The starting design is a nanobody that sits across helices and strands of its target, a bacterial AraC family transcriptional regulator. Residues are numbered sequentially along each chain, not by an antibody scheme.

Target: MSAKLMLNERHSLSEISFVEIVVWRLPLPLSGSHHDFKYRLALIVNGRCVLRYDNEAGKGDHRHKGEEEIPYFFTTPQALLYDFWQNVDNWRP

Starting design: QVQLQESGGGLVQPGGSLRLSCAASGTNEVIPELSWVRQAPGEGREWVSSIVISSGSTYYADSVKGRFTIARDNVKNTLYLLMDSLKSDDTAVYYCARAFSRKYGYASWGQGTQVTVSS

A model of the two together, with the target as the first chain:
């Protein structure tokens, strides 16, 4: 069984902003994880990542708002996508 | 990757009922919302109803509240729209859609199914 790419998309939101979304389902959880997904979700504005959800860096499920790193309680990839897009919809400079 | 196919449209008299189905193929669908959207002749597309995948919460346009019901069968990976008390104004092509957000819109659409309400 191998890793399955579930979502790999890039969406322009404006001339200066876009989102990048990558979600994998792994055959085995990442070390220390309670689930079998690997992901990176980002909002980029003027070339800077202003919102990020990821679990790739060995720090578990977490999110970034600017430079602030906050633990994220992962449940499902659908909830992850919903939470991310809610933050994107509400993001202000 | 994800394919959406609507069915169940048809001709019905005012006051009648229909059940629309949307079969999704493609395993482990990763989207926040599924929606029904309709387009009447000569009109723009109108959002009808959504279901949030993570919570099961449902939402309806004011024009259909109390008459339409959105439901999802997770086992069959099928989205339904149960339409009761149909009116001539409900005549439209109905689309099933994957939605990222209501602000930034929809990722993909089905081919649509025609609903015609006339006496």
């Amino acid at each position: 069984m191998s890793a399955k790419l579930m979502l790999n998309e890039r969406h322009s939101l404006s001339e200066i902003s876009f989102v990048e979304i990558v979600v994998w389902r792994l055959p085995l959880p990442l070390s220390g994880s309670h689930h079998d997904f690997k992901y990176r979700l980002a909002l980029i504005v003027n070339g800077r990542c202003v919102l990020r959800y990821d679990n790739e860096a060995g720090k578990g499920d977490h999110r970034h708002k600017g430079e602030e790193e906050i633990p994220y309680f992962f449940t499902t990839p659908q909830a992850l996508l919903y939470d991310f897009w809610q933050n994107v919809d509400n993001w202000r400079p | 990757q994800v394919q959406l196919q609507e069915s169940g449209g048809g001709l019905v008299q005012p006051g009648g009922s229909l059940r629309l189905s949307c079969a999704a193929s493609g395993t482990n669908e990763v989207i926040p919302e599924l929606s029904w959207v309709r387009q009447a002749p000569g009109e723009g597309r109108e959002w009808v109803s959504s279901i949030v995948i993570s919570s099961g919460s449902t939402y309806y346009a004011d024009s259909v509240k109390g008459r339409f019901t959105i439901a999802r069968d997770n086992v069959k990976n099928t989205l339904y729209l149960l339409m009761d008390s149909l009116k001539s104004d409900d005549t439209a092509v109905y689309y099933c859609a994957r939605a990222f957000s209501r602000k930034y819109g929809y990722a993909s659409w089905g081919q649509g199914t025609q609903v015609t309400v006339s006496s």

In the binder's CDR1 loop, V30 rests on target M6, L7, P77 and L81, and P32 on target L81 and Y82. In CDR2, V52, I53 and S54 meet target Y82, Q78 and A79, respectively. In CDR3, R98 forms a salt bridge with target E9, while F100, S101, K103 and Y104 gather around target W85 and D89.

All structures and binding changes here are computed, and none is confirmed by experiment. Each round is compared with the incumbent, the best design so far.

Round 1 changes the binder's I to P at position 53, and predicted binding is reduced. I53 lies against target Q78. Proline offers less reach and restricts the backbone, either of which could disturb that contact.

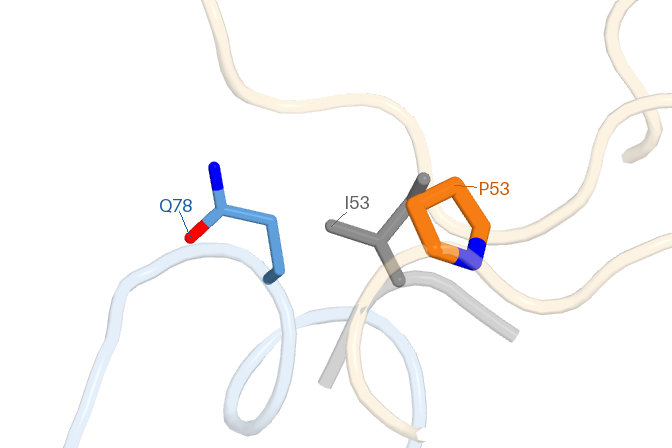
I to P at position 53 beside target Q78, with the old side chain gray, the new one orange and the target blue. Only one of the repeated predictions is pictured each time, with dashes for its possible hydrogen bonds; a bond that most other predictions lack is treated as absent in the text.

Round 2 combines E to S at position 29 with V to M at position 52, a pair predicted to be damaging. Binder E29 only grazes target Q78, while V52 packs against target Y82. The longer methionine may crowd that ring, but the two effects cannot be separated.

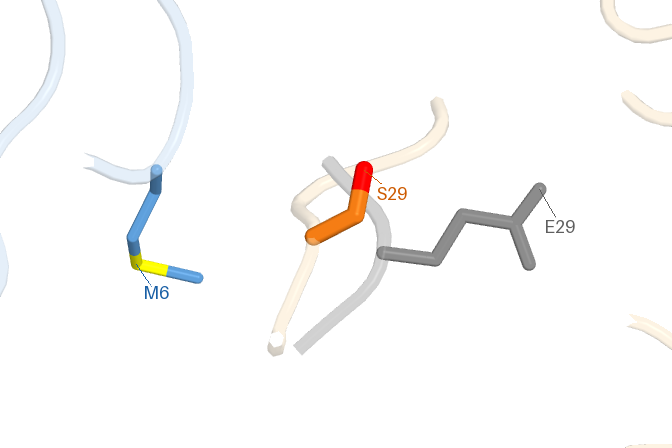
E to S at position 29 near target M6, overlaid on the earlier pose.

Round 3, K to Y at position 103, is predicted to destabilize the complex. The lysine lies against target D89 and hydrogen-bonds to its backbone. A flexible, positive side chain plausibly suits this acidic spot better than a neutral ring.

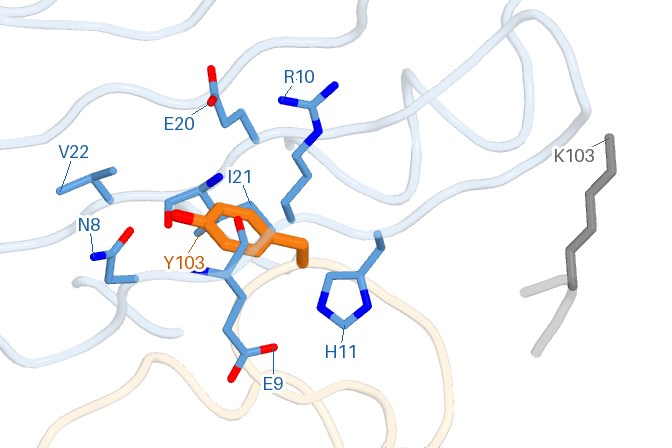
K to Y at position 103 on the earlier pose, with target N8 to H11 and E20 to V22.

Round 4 tries I to H at position 31, which is predicted to be tolerated, with no gain. Both side chains merely brush target Q78, so there seems little contact to win or lose. The incumbent keeps I31.

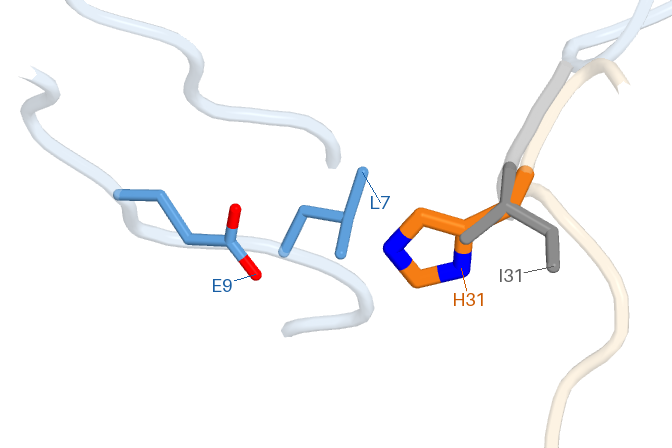
I to H at position 31, with target L7 and E9.

Round 5 pairs S to A at position 54 with S to V at position 101, and the variant is expected to be a weaker binder. S54 touches target A79, while S101 rests on target W85 and hydrogen-bonds to target D89. Valine has no hydroxyl for such a bond, though either substitution could be responsible.

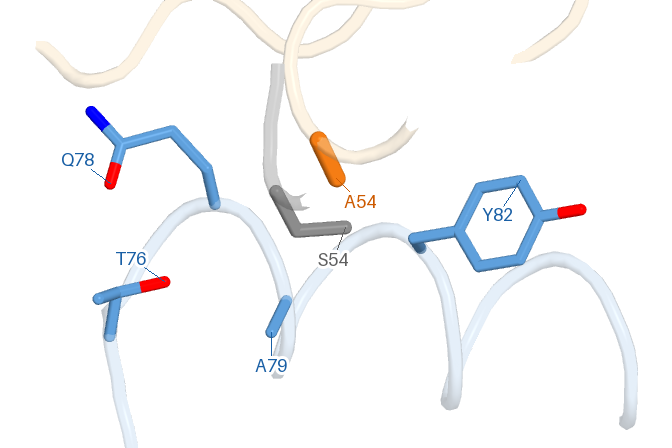
S to A at position 54, with target T76, Q78, A79 and Y82.

In round 6, V to I at position 30 leaves predicted binding essentially unchanged. Isoleucine keeps target P77 and L81 but trades target M6 and L7 for V23, and binder S54 picks up target Q78. This hydrophobic patch appears to accept either branched side chain. V30 stays.

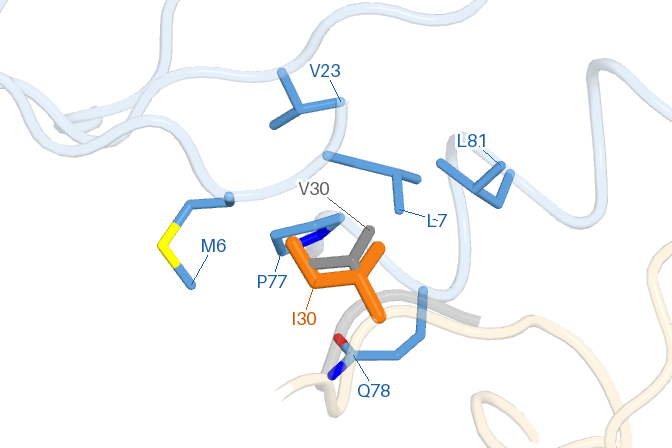
V to I at position 30 among target M6, L7, V23, P77 and L81.

Round 7 makes F to R at position 100 and K to N at position 103, and the result is predicted to bind worse. F100 packs against target E9, H11 and W85. Arginine might in principle pair with that glutamate, but the variant cannot be placed reliably, and the loss of lysine's contact with target D89 may also matter.

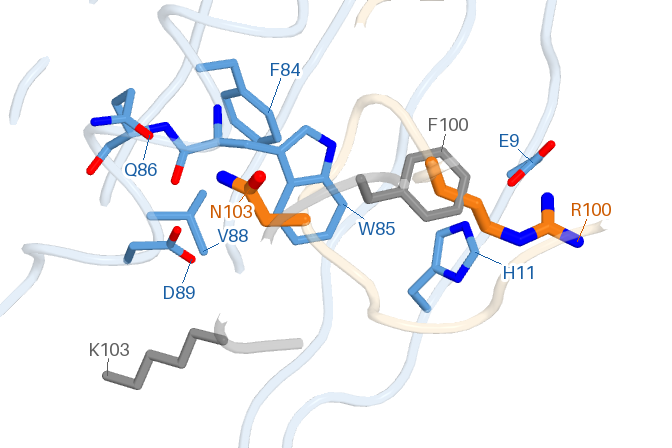
F to R at position 100 and K to N at position 103 on the earlier pose, with target E9, H11, W85 and D89.

Round 8, I to S at position 53, is predicted to be damaging. Serine offers little surface to lay against target Q78. Together with the proline result, this suggests that isoleucine's nonpolar bulk is useful even beside a polar residue.

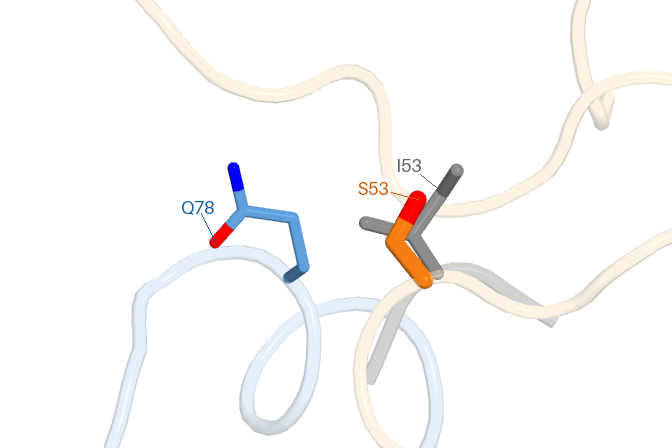
I to S at position 53 beside target Q78, overlaid on the earlier pose.

Round 9 brings V to T at position 30 and Y to P at position 104, and predicted binding drops. Threonine would put a hydroxyl into the hydrophobic patch around target L81. Proline removes the ring that covers target L13, W85, V88 and D89. Either could be costly.

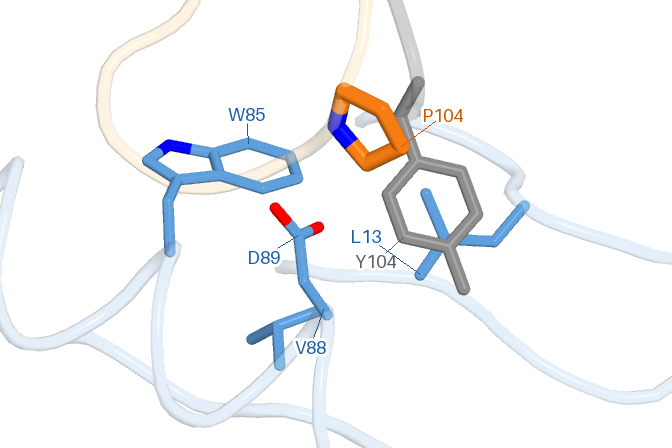
Y to P at position 104 on the earlier pose, with target L13, W85, V88 and D89.

Round 10 joins I to A at position 53 with S to V at position 54, which together are predicted to destabilize the complex. The pair removes bulk beside target Q78 and adds it beside target A79. The loss fits the other replacements of I53, although valine may contribute.

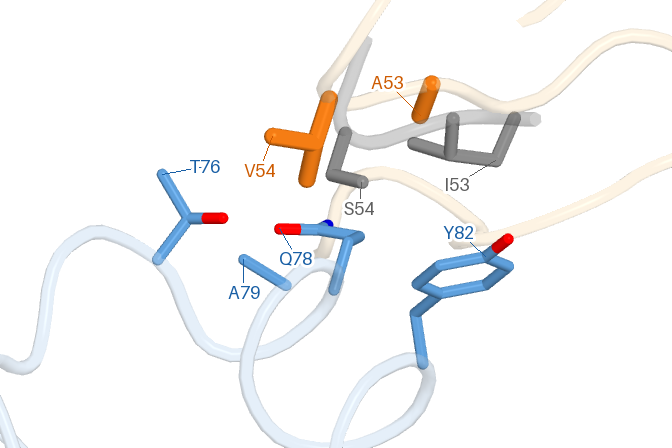
I to A at position 53 and S to V at position 54 on the earlier pose, with target T76, Q78, A79 and Y82.

Round 11 makes F to V at position 100 and Y to W at position 104, and predicted binding is greatly improved. V100 retains only target W85, and W104 holds target L13 and W85 while giving up V88 and D89. CDR1 contacts shift too: binder T27 and E29 reach target M6, E29 forms a salt bridge with target R25, and V30 loses target M6 and P77. The broad indole may fit its hydrophobic neighbors better, but neither substitution is tested alone. Both pass into the new incumbent.

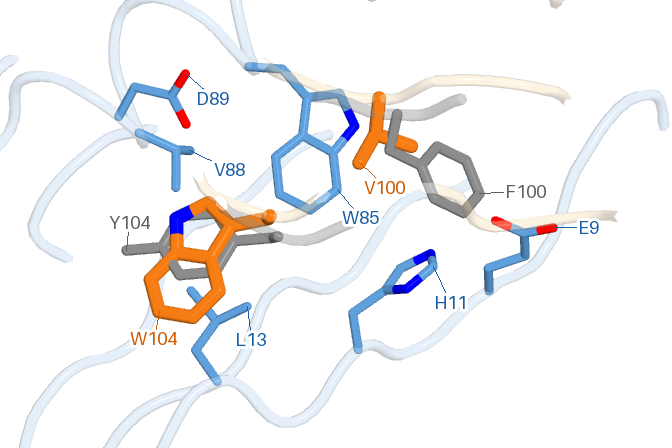
F to V at position 100 and Y to W at position 104, with target E9, H11, L13, W85, V88 and D89.

Round 12 changes P to K at position 32, and the variant is expected to be a much weaker binder. Proline nestles against target L81 and Y82. A long, charged lysine probably suits that surface poorly and may also loosen the loop.

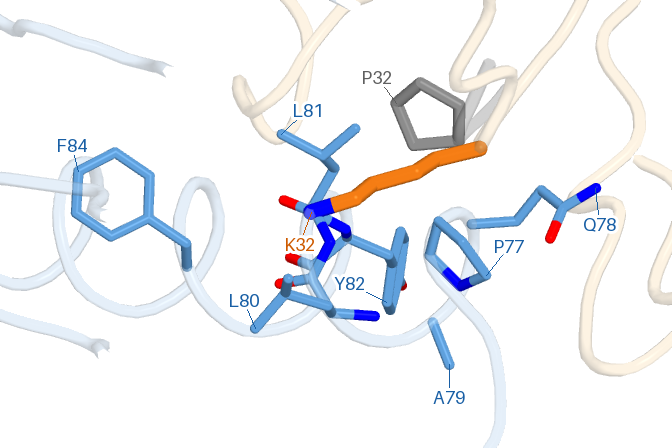
P to K at position 32 on the earlier pose, with target P77 to Y82 and F84.

Round 13, V to S at position 30, is predicted to be severely damaging. In the incumbent, valine touches target L7, V23 and L81. Since isoleucine is tolerated earlier, the likely problem is that serine is too small and polar for these neighbors.

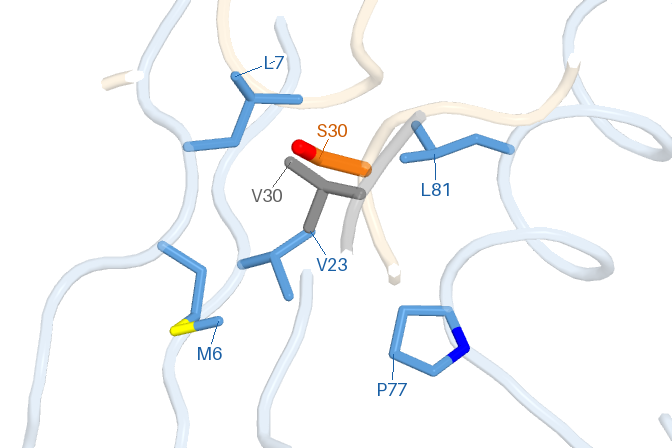
V to S at position 30 on the earlier pose, with target M6, L7, V23, P77 and L81.

Round 14, V to L at position 100, is predicted to be advantageous. Leucine keeps target W85 and reaches target H11, which the original phenylalanine also touches. Its extra length probably lets it span the two rings, and L100 is carried forward.

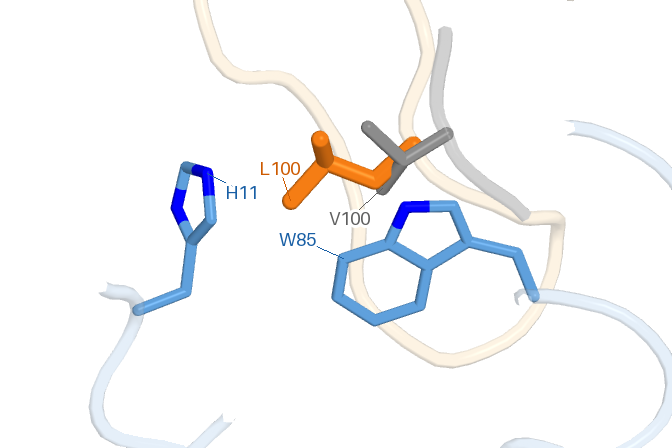
V to L at position 100, with target H11 and W85.

Round 15 combines V to N at position 30 with W to F at position 104, and predicted binding falls sharply. Asparagine would bring an amide up against target L7, V23 and L81, while phenylalanine offers a smaller ring to target L13 and W85. The former echoes the serine result, so phenylalanine's own effect remains unknown.

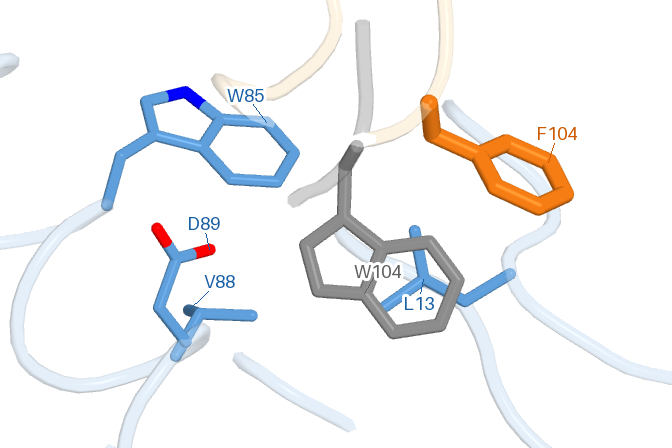
W to F at position 104 on the earlier pose, with target L13, W85, V88 and D89.

Round 16 tries S to Y at position 54 with K to H at position 103, and the design is predicted to bind far worse. Tyrosine may be too large beside target A79. Binder K103 now lies against target D89 but near the like charge of target R92, and any relief from replacing it does not rescue the pair.

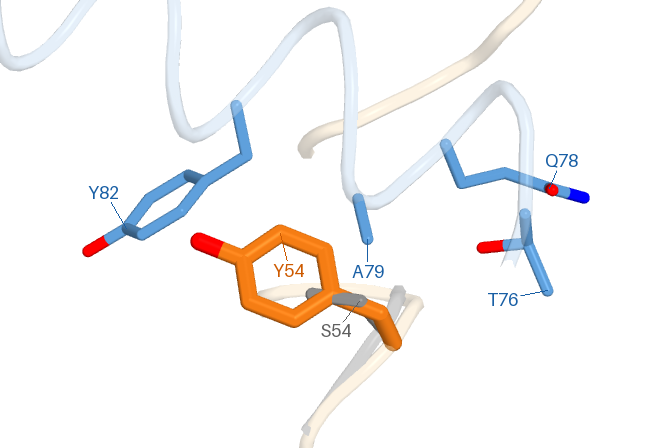
S to Y at position 54 on the earlier pose, with target T76, Q78, A79 and Y82.

Round 17, N to T at position 28, is predicted to stabilize the complex. Both residues make only glancing contact with target Q78, so the contacts do not explain the gain. T28 joins the incumbent.

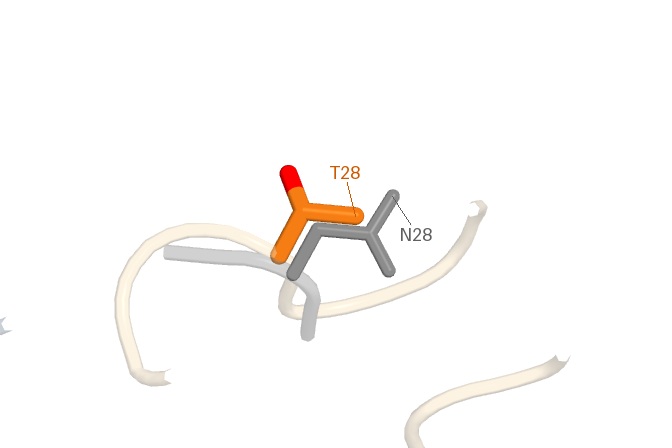
N to T at position 28, with no target residue close enough to draw.

In round 18, L to N at position 100 greatly reduces predicted binding. Asparagine is similar to leucine in size but polar, which suggests that packing against target H11 and W85 depends on a nonpolar surface as well as reach.

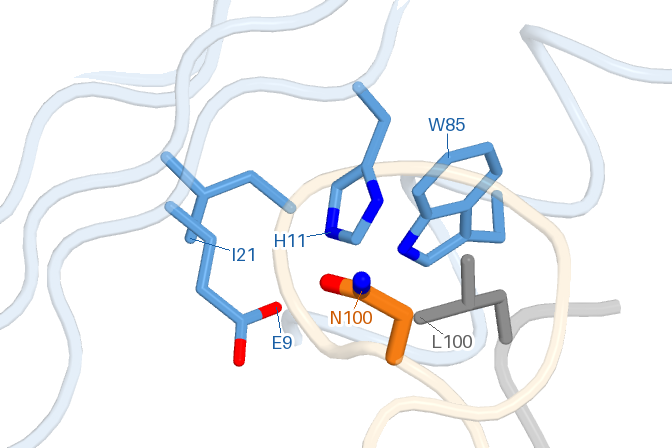
L to N at position 100 on the earlier pose, with target E9, H11, I21 and W85.

Round 19 applies I to H at position 31 to the current incumbent, and it is predicted to be highly damaging. I31 still only skims target Q78, and the variant has no dependable modelled placement, so the contacts offer no explanation. The same substitution is neutral in round 4, so tolerance in one background need not transfer to another.

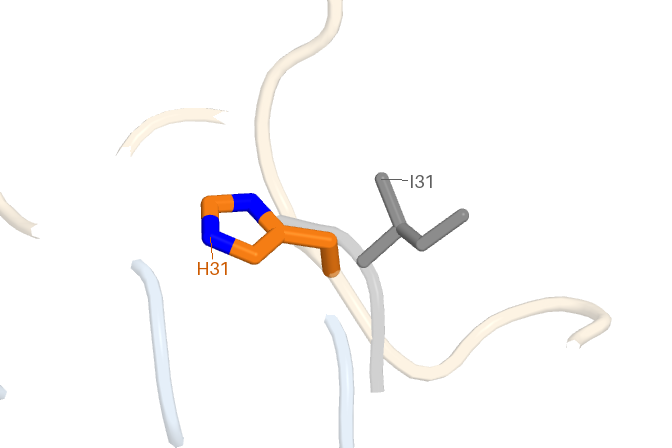
I to H at position 31 on the earlier pose, with no target residue close enough to draw.

The best design overall is the incumbent from round 17, which is predicted to bind far better than the start and has a confidently modelled interface. Relative to the start, it carries N to T at position 28, F to L at position 100 and Y to W at position 104.

Final design: QVQLQESGGGLVQPGGSLRLSCAASGTTEVIPELSWVRQAPGEGREWVSSIVISSGSTYYADSVKGRFTIARDNVKNTLYLLMDSLKSDDTAVYYCARALSRKWGYASWGQGTQVTVSS

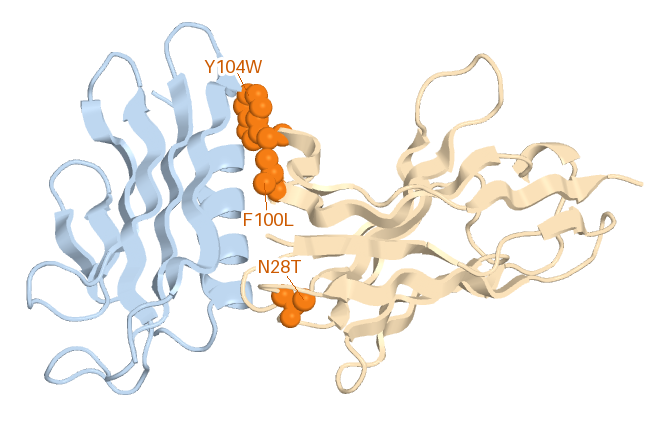
The whole final complex, with the target pale blue, the binder pale orange and the side chains that differ from the start as orange spheres.

The predictions favor a binder that covers two largely hydrophobic areas of this target. Around target L13, H11 and W85, they favor leucine at binder position 100 together with tryptophan at 104. Around target L7, L81 and Y82, they favor valine or isoleucine at binder position 30 and proline at 32. Nearby, isoleucine at 53 is preferred against target Q78. Binder V52 and S54 are reasonable to keep, though they are changed only in pairs.

Polar contacts border these areas in the model. Binder E29 pairs with target R25, R98 pairs with target E9, T27 hydrogen-bonds to the backbone of target M6, and S101 and K103 meet target D89. Threonine at 28 and isoleucine at 31 are also favored in the final background, despite scarcely touching the target. The predictions argue against polar or charged side chains at binder positions 30, 32 and 100, against small residues or proline at 53, and against trading the lysine at 103 for a neutral ring.